Fitting a nanobody to a DUF4625 domain-containing protein from Flammeovirga

A surface built largely of beta strands poses an awkward chemical problem when greasy and charged side chains lie side by side. A binder must cover the former without burying the latter unpartnered. Here the target, a DUF4625 domain-containing protein from Flammeovirga, offered such a mixture, and the binder was a nanobody. All structures and outcomes described here were predicted by computation, and none was measured.

Target sequence: MIKNIHQLFLYSLLVFFLFNCQTEENVSKDIMQIESLTSEIVSFSETDQFLEVIAKVDYVDMSYLRVDIHSMNQNISSWDVTHIYNDLDNYTFHGQFSIPEGAYGEYEIIIYLSDKENNIISKNIPVFIEP

Starting nanobody: QVQLQESGGGLVQPGGSLRLSCAASGDFSSINVVGWYRQAPGHQRELVAVKLGRGSPDYTESVKGRFTISRDNARKMVYLQMNSLKPEDTAVYYCNAERFPDDYSPGDFDDYWGQGTQVTVSS

Folding the sequences together gives this model.
Amino acid sequence: MIKNIHQLFLYSLLVFFLFNCQTEENVSKDIMQIESLTSEIVSFSETDQFLEVIAKVDYVDMSYLRVDIHSMNQNISSWDVTHIYNDLDNYTFHGQFSIPEGAYGEYEIIIYLSDKENNIISKNIPVFIEP
Amino acid sequence: QVQLQESGGGLVQPGGSLRLSCAASGDFSSINVVGWYRQAPGHQRELVAVKLGRGSPDYTESVKGRFTISRDNARKMVYLQMNSLKPEDTAVYYCNAERFPDDYSPGDFDDYWGQGTQVTVSS
Repeated sequence: MIKNIHQLFLYSLLVFFLFNCQTEENVSKDIMQIESLTSEIVSFSETDQFLEVIAKVDYVDMSYLRVDIHSMNQNISSWDVTHIYNDLDNYTFHGQFSIPEGAYGEYEIIIYLSDKENNIISKNIPVFIEP
Repeated sequence: QVQLQESGGGLVQPGGSLRLSCAASGDFSSINVVGWYRQAPGHQRELVAVKLGRGSPDYTESVKGRFTISRDNARKMVYLQMNSLKPEDTAVYYCNAERFPDDYSPGDFDDYWGQGTQVTVSS
């Protein structure tokens, strides 16, 4: 009689633990994604400005990360940027891009992340470059 | 809408050169990005070269200094000049064109592909 009561209690606890394990919050972290994309304008000297771009990403097997920066207000601008990166440190992209003289106005920064199965995702943010 | 057609692939010896051409039809003037991708036997498709607008192009590390992408808007052409070819450059090469969205929504872009042209580098 007592052994049967303990066995029922053990089964109840086992089911409870298994059910709780199945509700883990981070199951989706194995999916390729761009968690954050931020930028700021950084002055290295009185005359030199850089656009700093930081992206935190998730992936299993990365093929490339691509960064595009382009003007939102013109088909042609004094500053267009595209770069390919085949490796990252600690799932973080950190780029610094010299802002040329005359590159002012509204710009868009786009990050593309591709895996080895040809899946591609992207994320974009605006940036305004003061004259 | 844009349609792309590659040409200029073929068989070449190691150290040789080829020039791939990509003829566009339709509204090529609306295309923001042109690129070349390749797929080798037993591998997934990889980015080779990309050019945004009139800015400087970039390349995957294995082809830097050997390959040059260019765009001719008047002729609606994209080119890939390939010099110092190696056996590991053997692949089907695809022309790609992209149109950016007007807003800040991720993944809102149009993507156009050619049919591919075979490049084979062997002795």

Residues are numbered sequentially along each chain, without an antibody numbering scheme. At the start, the binder's framework residues Tyr37 and Leu47 met target Tyr64. In its CDR2 loop, Val50 lay against target Arg66 and Ile84, and Leu52 against target Asp68, His70, Asp80 and Thr82. From CDR3, Glu98 formed a salt bridge with target Arg66, and Phe100 rested on target His70 and Ile110. Each round made replacements in the current lead, the best binder so far, and was judged against it.

In round 1, R54E and Y59M, applied to the starting design, were predicted to disfavor binding strongly. In CDR2, Arg54 had hydrogen bonded through its backbone to target Asp80, while Tyr59 only grazed target Ile84. The variant had no reliable docking arrangement. A glutamate near Asp80 could bring charge repulsion, though its effect was not separated from that of Met59.

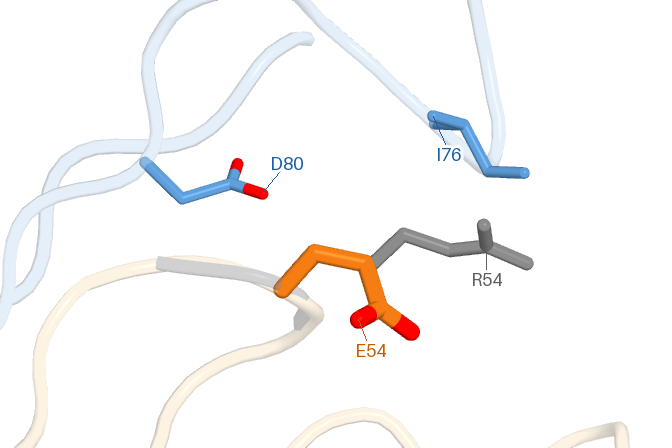
R54E overlaid on the earlier pose near target Ile76 and Asp80, with the old side chain gray, the new one orange and target residues blue. Here and below, any dashes link polar atoms that lie close in one sampled model; the description keeps to bonds found in a majority of the models.

Round 2 combined R54K, G55L and F100L, which sharply reduced predicted binding and left no trustworthy pose. Lysine kept the charge at binder position 54, but leucine added bulk where Gly55 had skimmed target Asp80, and Leu100 removed the ring lying on target His70 and Ile110. Any of these could have contributed.

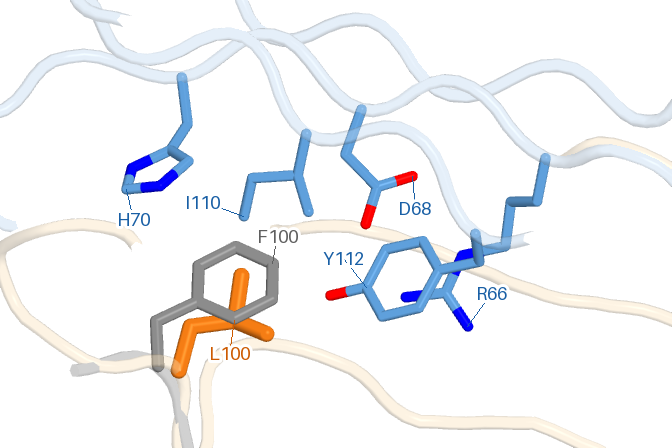
F100L overlaid on the earlier pose, with target Arg66, Asp68, His70, Ile110 and Tyr112.

Round 3 brought S56R and D103E, and modelled affinity weakened greatly. Binder Ser56 had lightly brushed target Asp80 and Thr82, and Asp103 in CDR3 had no lasting contact. The variant could not be placed confidently, and those sparse contacts did not explain why.

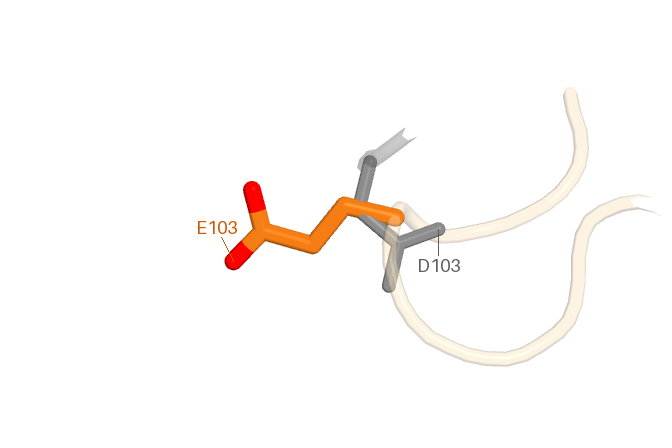
D103E overlaid on the earlier pose, with no target residue close enough to draw.

The round 4 variant, with G53S, G107A and D110Y, was expected to bind far better, and it became the current lead. None of the new side chains touched the target steadily, and the backbone hydrogen bond from binder Gly107 to target Ser122 disappeared. Elsewhere, binder Arg54 gained a salt bridge with target Asp80, while some packing was lost. Replacing glycines can restrict a loop's motion, so the benefit may have been indirect, but no single replacement could be credited.

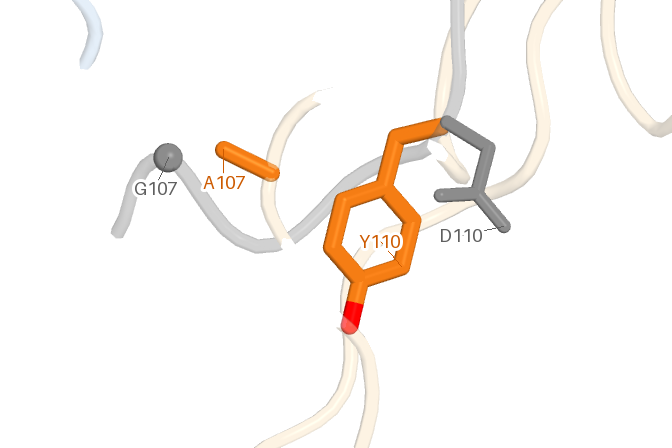
G107A and D110Y, with the old binder laid onto the new pose and no target residue close enough to draw.

For the binder carrying R54P, D58R and Y59R in round 5, predicted association was heavily disfavored, and no convincing pose emerged. Proline removed the side chain that paired with target Asp80. Arg58 reversed the charge of a CDR2 aspartate that had hydrogen bonded to target His83 and the Ile84 backbone, and Arg59 added another positive charge beside it. Disrupting this polar network was a plausible cause.

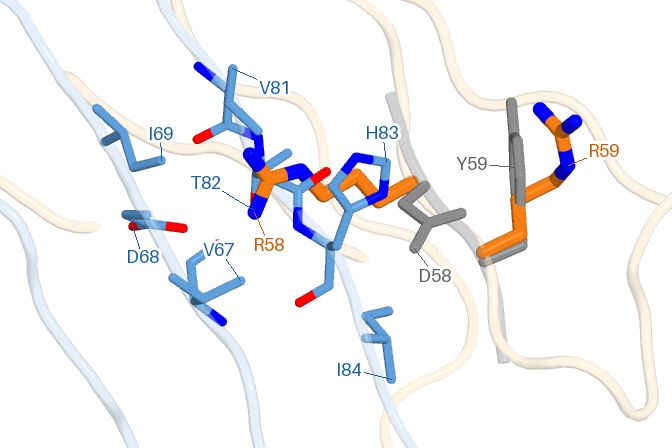
D58R and Y59R overlaid on the earlier pose, near target Val81, Thr82, His83 and Ile84.

Following V33D and V50M in round 6, the modelled complex was much less stable, with no dependable pose. Val33, in the binder's CDR1, had sat at the fringe of target Arg66 and Asp68, so an aspartate there faced both attraction and repulsion. Binder Val50 had fitted against target Arg66, Thr82 and Ile84, where the longer methionine may have lacked room.

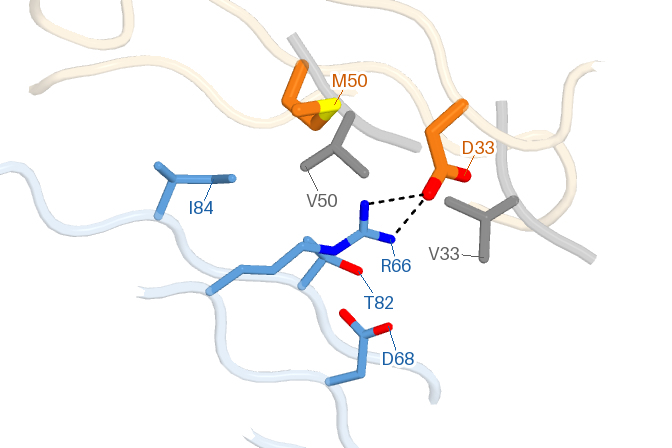
V50M and V33D, with target Arg66, Asp68, Thr82 and Ile84.

Applied to the current lead in round 7, L52Q, R54K and Y59F were about neutral for predicted binding and were not kept. Binder Leu52 had rested on target Asp80, Val81 and Thr82, whereas glutamine hydrogen bonded to the backbone of target Ile69 and Val81. Lys54 gave up the salt bridge but bonded to the backbone of target Gln74 and Ser77. Phe59, like the tyrosine, hardly reached target Ile84. The new polar contacts may have offset the losses, and lysine at 54 was evidently tolerable in this company.

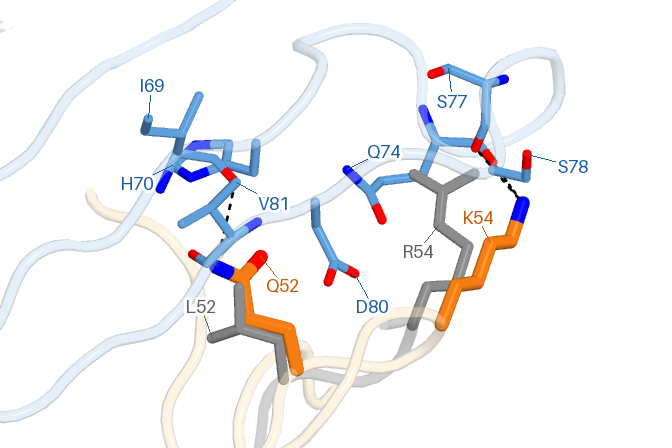
R54K and L52Q, with target Ile69, Gln74, Ser77, Asp80 and Val81.

What N32Q and L52K did in round 8 was cut predicted binding steeply, leaving no credible pose. Asn32 in CDR1 had made no steady contact. Lysine at binder position 52 placed a charge where leucine had covered target Val81 and Thr82, and the cost of partly burying it may have outweighed any attraction to target Asp80.

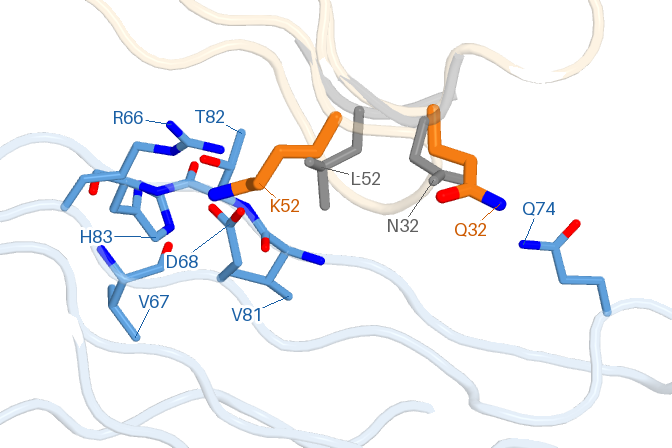
L52K and N32Q overlaid on the earlier pose, near target Arg66, Asp68, Val81 and Thr82.

Round 9 introduced N32Y and F109L, which improved predicted affinity and were carried forward. Unlike the asparagine, binder Tyr32 reached the target, lying against His70 and hydrogen bonding to Asp80. A ring tipped with a hydroxyl suits such a pair of neighbors. In CDR3, Leu109 settled against target Tyr112, with which Phe109 had by then lost steady contact. Either replacement, or both, could have supplied the gain.

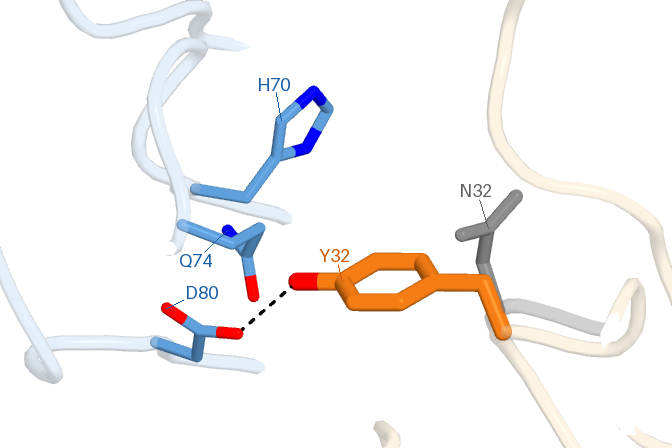
N32Y, with target His70, Gln74 and Asp80.

The V33A and P57A variant of round 10 was also predicted to bind better, and it became the current lead. Ala33 only grazed target Arg66, and Ala57 in CDR2 only grazed target Thr82, but the pose shifted. Binder Tyr32 switched its hydrogen bond from target Asp80 to Asp68, and binder Ser56 formed a backbone-to-backbone hydrogen bond with Asp80. Trimming a side chain and freeing the backbone from proline may have let the loops reseat.

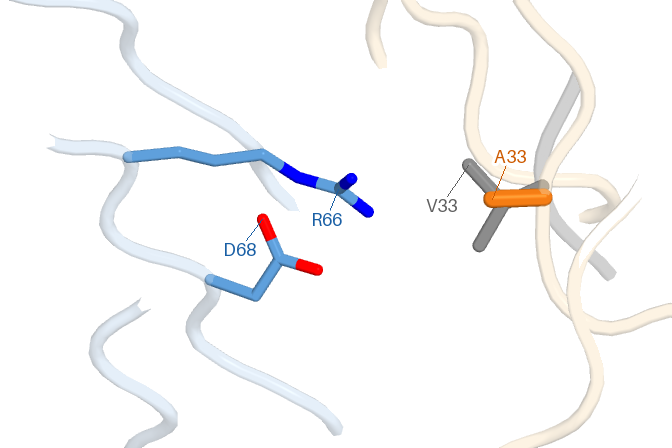
V33A, with target Arg66 and Asp68.

With F100P and D103P in round 11, computed association was on par with the current lead, which stayed in place. Binder Pro100 abandoned the phenylalanine's packing on target His70, Glu108 and Ile110, and Pro103 scarcely reached target Asn124. The contacts did not explain why this cost so little. Stiffening CDR3 may have compensated, and the ring was apparently dispensable here.

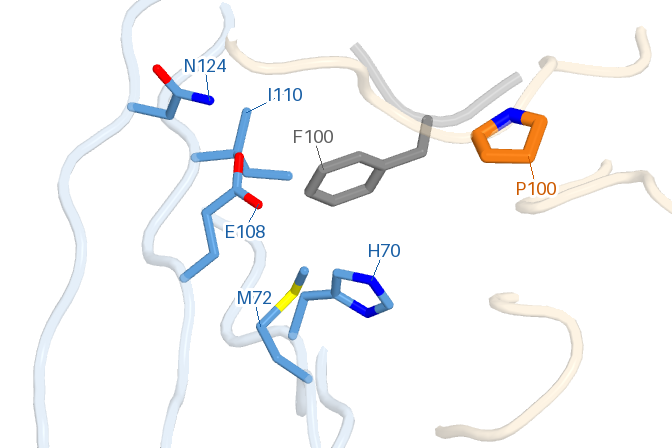
F100P, with target His70, Met72, Glu108, Ile110 and Asn124.

Following L52N, R54V and F100Y in round 12, the predicted complex was far less stable. Binder Asn52 hydrogen bonded to target Asp68 and the Val81 backbone. Val54 lay against target Ser77, Trp79 and Asp80, where the arginine had by now been making only slight contact. Tyr100 kept target His70 but traded Glu108 and Ile110 for Gln74. Meanwhile binder Tyr32 lost its bond to target Asp68, and Ser56 its backbone pairing with Asp80, so the new contacts may have displaced more useful ones.

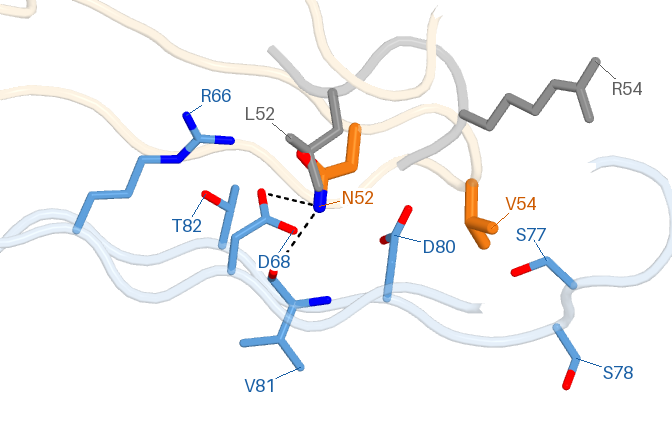
L52N and R54V, with target Asp68, Ser77, Asp80, Val81 and Thr82.

In round 13, G55R and F100L were computed to disfavor binding severely, and the pose became uncertain. Leucine again replaced the ring over target His70 and Ile110, while arginine replaced the glycine near target Asp80. Since proline had been tolerated at binder position 100, suspicion fell somewhat more on Arg55, whose loop may need glycine's flexibility. Neither was tested alone.

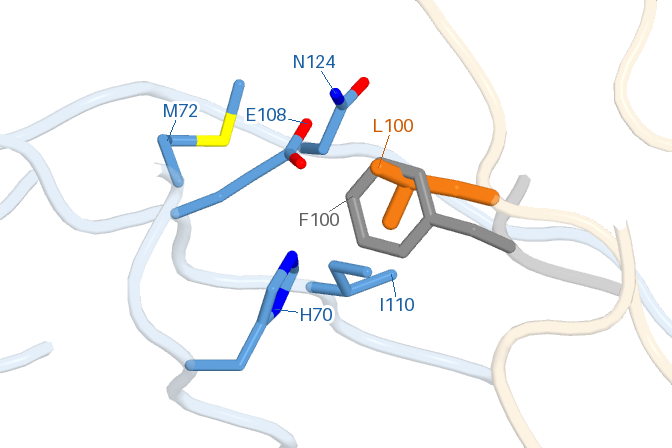
F100L, with target His70, Met72, Glu108, Ile110 and Asn124.

Round 14 made Y32L, V50W and P101S, greatly reducing expected binding and yielding no secure pose. Leu32 could not reproduce the tyrosine's hydrogen bond to target Asp68. Trp50 put a large ring system where valine had fitted against target Arg66 and Ile84. Ser101 removed a CDR3 proline that had rested on target Ile110 and Tyr112. Each was a plausible liability.

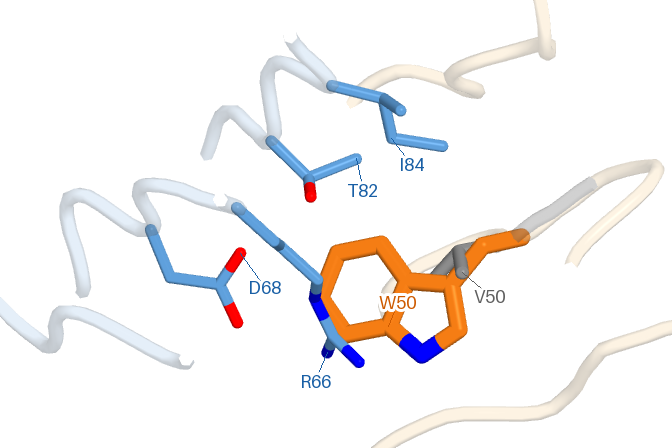
V50W overlaid on the earlier pose, with target Arg66, Asp68, Thr82 and Ile84.

With V50R and D108N in round 15, predicted affinity weakened markedly, and the binder could not be docked reliably. Arginine at binder position 50 brought length and positive charge next to target Arg66, suggesting both crowding and repulsion. Asn108 neutralized a CDR3 aspartate that had leaned on target Ile120, with an effect that could not be separated.

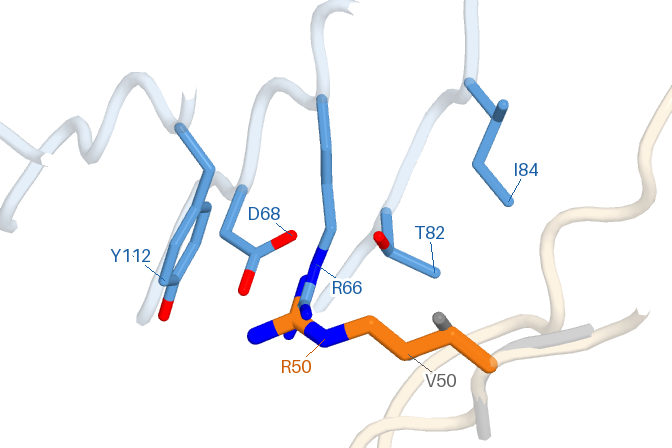
V50R overlaid on the earlier pose, with target Arg66, Asp68, Thr82, Ile84 and Tyr112.

The L52T and A57T variant of round 16 was predicted to bind far worse. Binder Thr52 hydrogen bonded to target Asp80 and still touched Thr82 but no longer reached Val81, while Thr57 stayed marginal, like the alanine. Backbone hydrogen bonds from binder Ser56, Glu61 and Pro101 to target Asp80, Asn86 and Asn124, respectively, were lost. The local change seemed to loosen the fit well beyond CDR2.

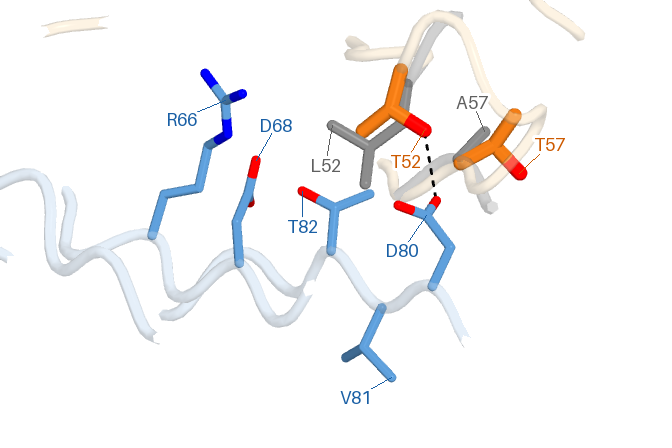
L52T and A57T, with target Arg66, Asp68, Asp80, Val81 and Thr82.

For the binder carrying A33L, L52F and S56I in round 17, modelled association was strongly disfavored, with no well-defined pose. All three added bulk, at positions facing target Arg66 or the stretch from Asp80 to Thr82. Ile56 also lacked the hydroxyl with which serine had bonded to the target's Thr82 backbone. Crowding was a reasonable, though unproven, explanation.

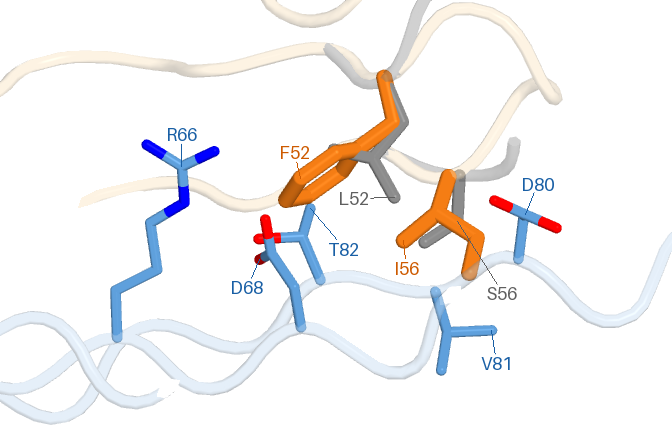
L52F and S56I overlaid on the earlier pose, near target Asp80, Val81 and Thr82.

Following V50W and G55H in round 18, the computed complex was much less stable and again had no reliable pose. Tryptophan replaced the compact valine against target Arg66 and Ile84, and histidine replaced the glycine beside target Asp80. Both binder positions had fared badly whenever enlarged, which suggested tight limits on space or loop shape.

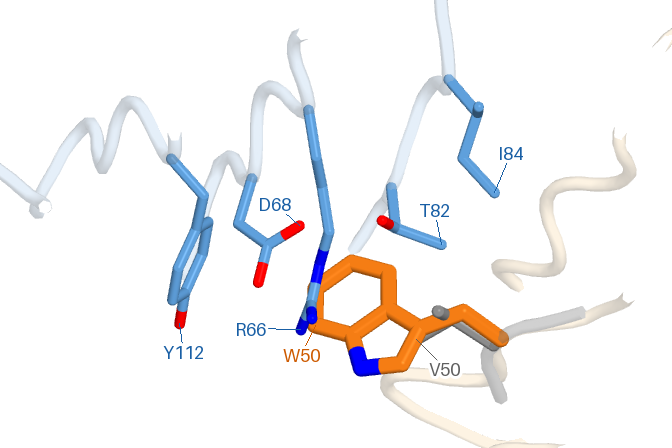
V50W overlaid on the earlier pose, with target Arg66, Asp68, Thr82, Ile84 and Tyr112.

The best design overall was that of round 10, carrying N32Y, V33A, G53S, P57A, G107A, F109L and D110Y. It was predicted to bind far better than the start, with a confidently modelled interface.

Final nanobody: QVQLQESGGGLVQPGGSLRLSCAASGDFSSIYAVGWYRQAPGHQRELVAVKLSRGSADYTESVKGRFTISRDNARKMVYLQMNSLKPEDTAVYYCNAERFPDDYSPADLYDYWGQGTQVTVSS

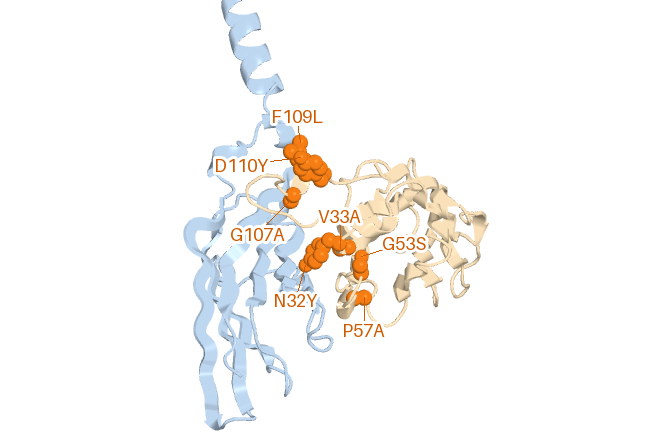
The final complex, with the target pale blue, the binder pale orange and the side chains that differ from the start as orange spheres.

For this target, the predictions favor a close fit along Asp80 to Ile84. On the binder, that means leucine at 52, or possibly glutamine, and compact polar residues such as Ser56 and Asp58 that hydrogen bond to the target's backbone. Target Arg66 and Ile84 suit a small hydrophobic residue like binder Val50, with binder Glu98 answering the arginine's charge. Target Asp68 and His70 suit an aromatic hydrogen bond donor like binder Tyr32, with a small residue beside it at 33. The binder's Tyr37 and Leu47 cover target Tyr64, while its Phe100, Pro101 and Ala107 give nonpolar cover to target Ile110 and Tyr112, although the ring at 100 appears negotiable.

The predictions argue against larger side chains at binder positions 50, 55 and 56, against lysine, phenylalanine or short polar residues at 52, and against new charges beside like charges on the target. Because replacements always came in groups, these preferences are inferences from combinations. Above all, the predictions favor keeping CDR2 seated against the target's backbone over adding a hydrogen bond that disturbs the surrounding fit.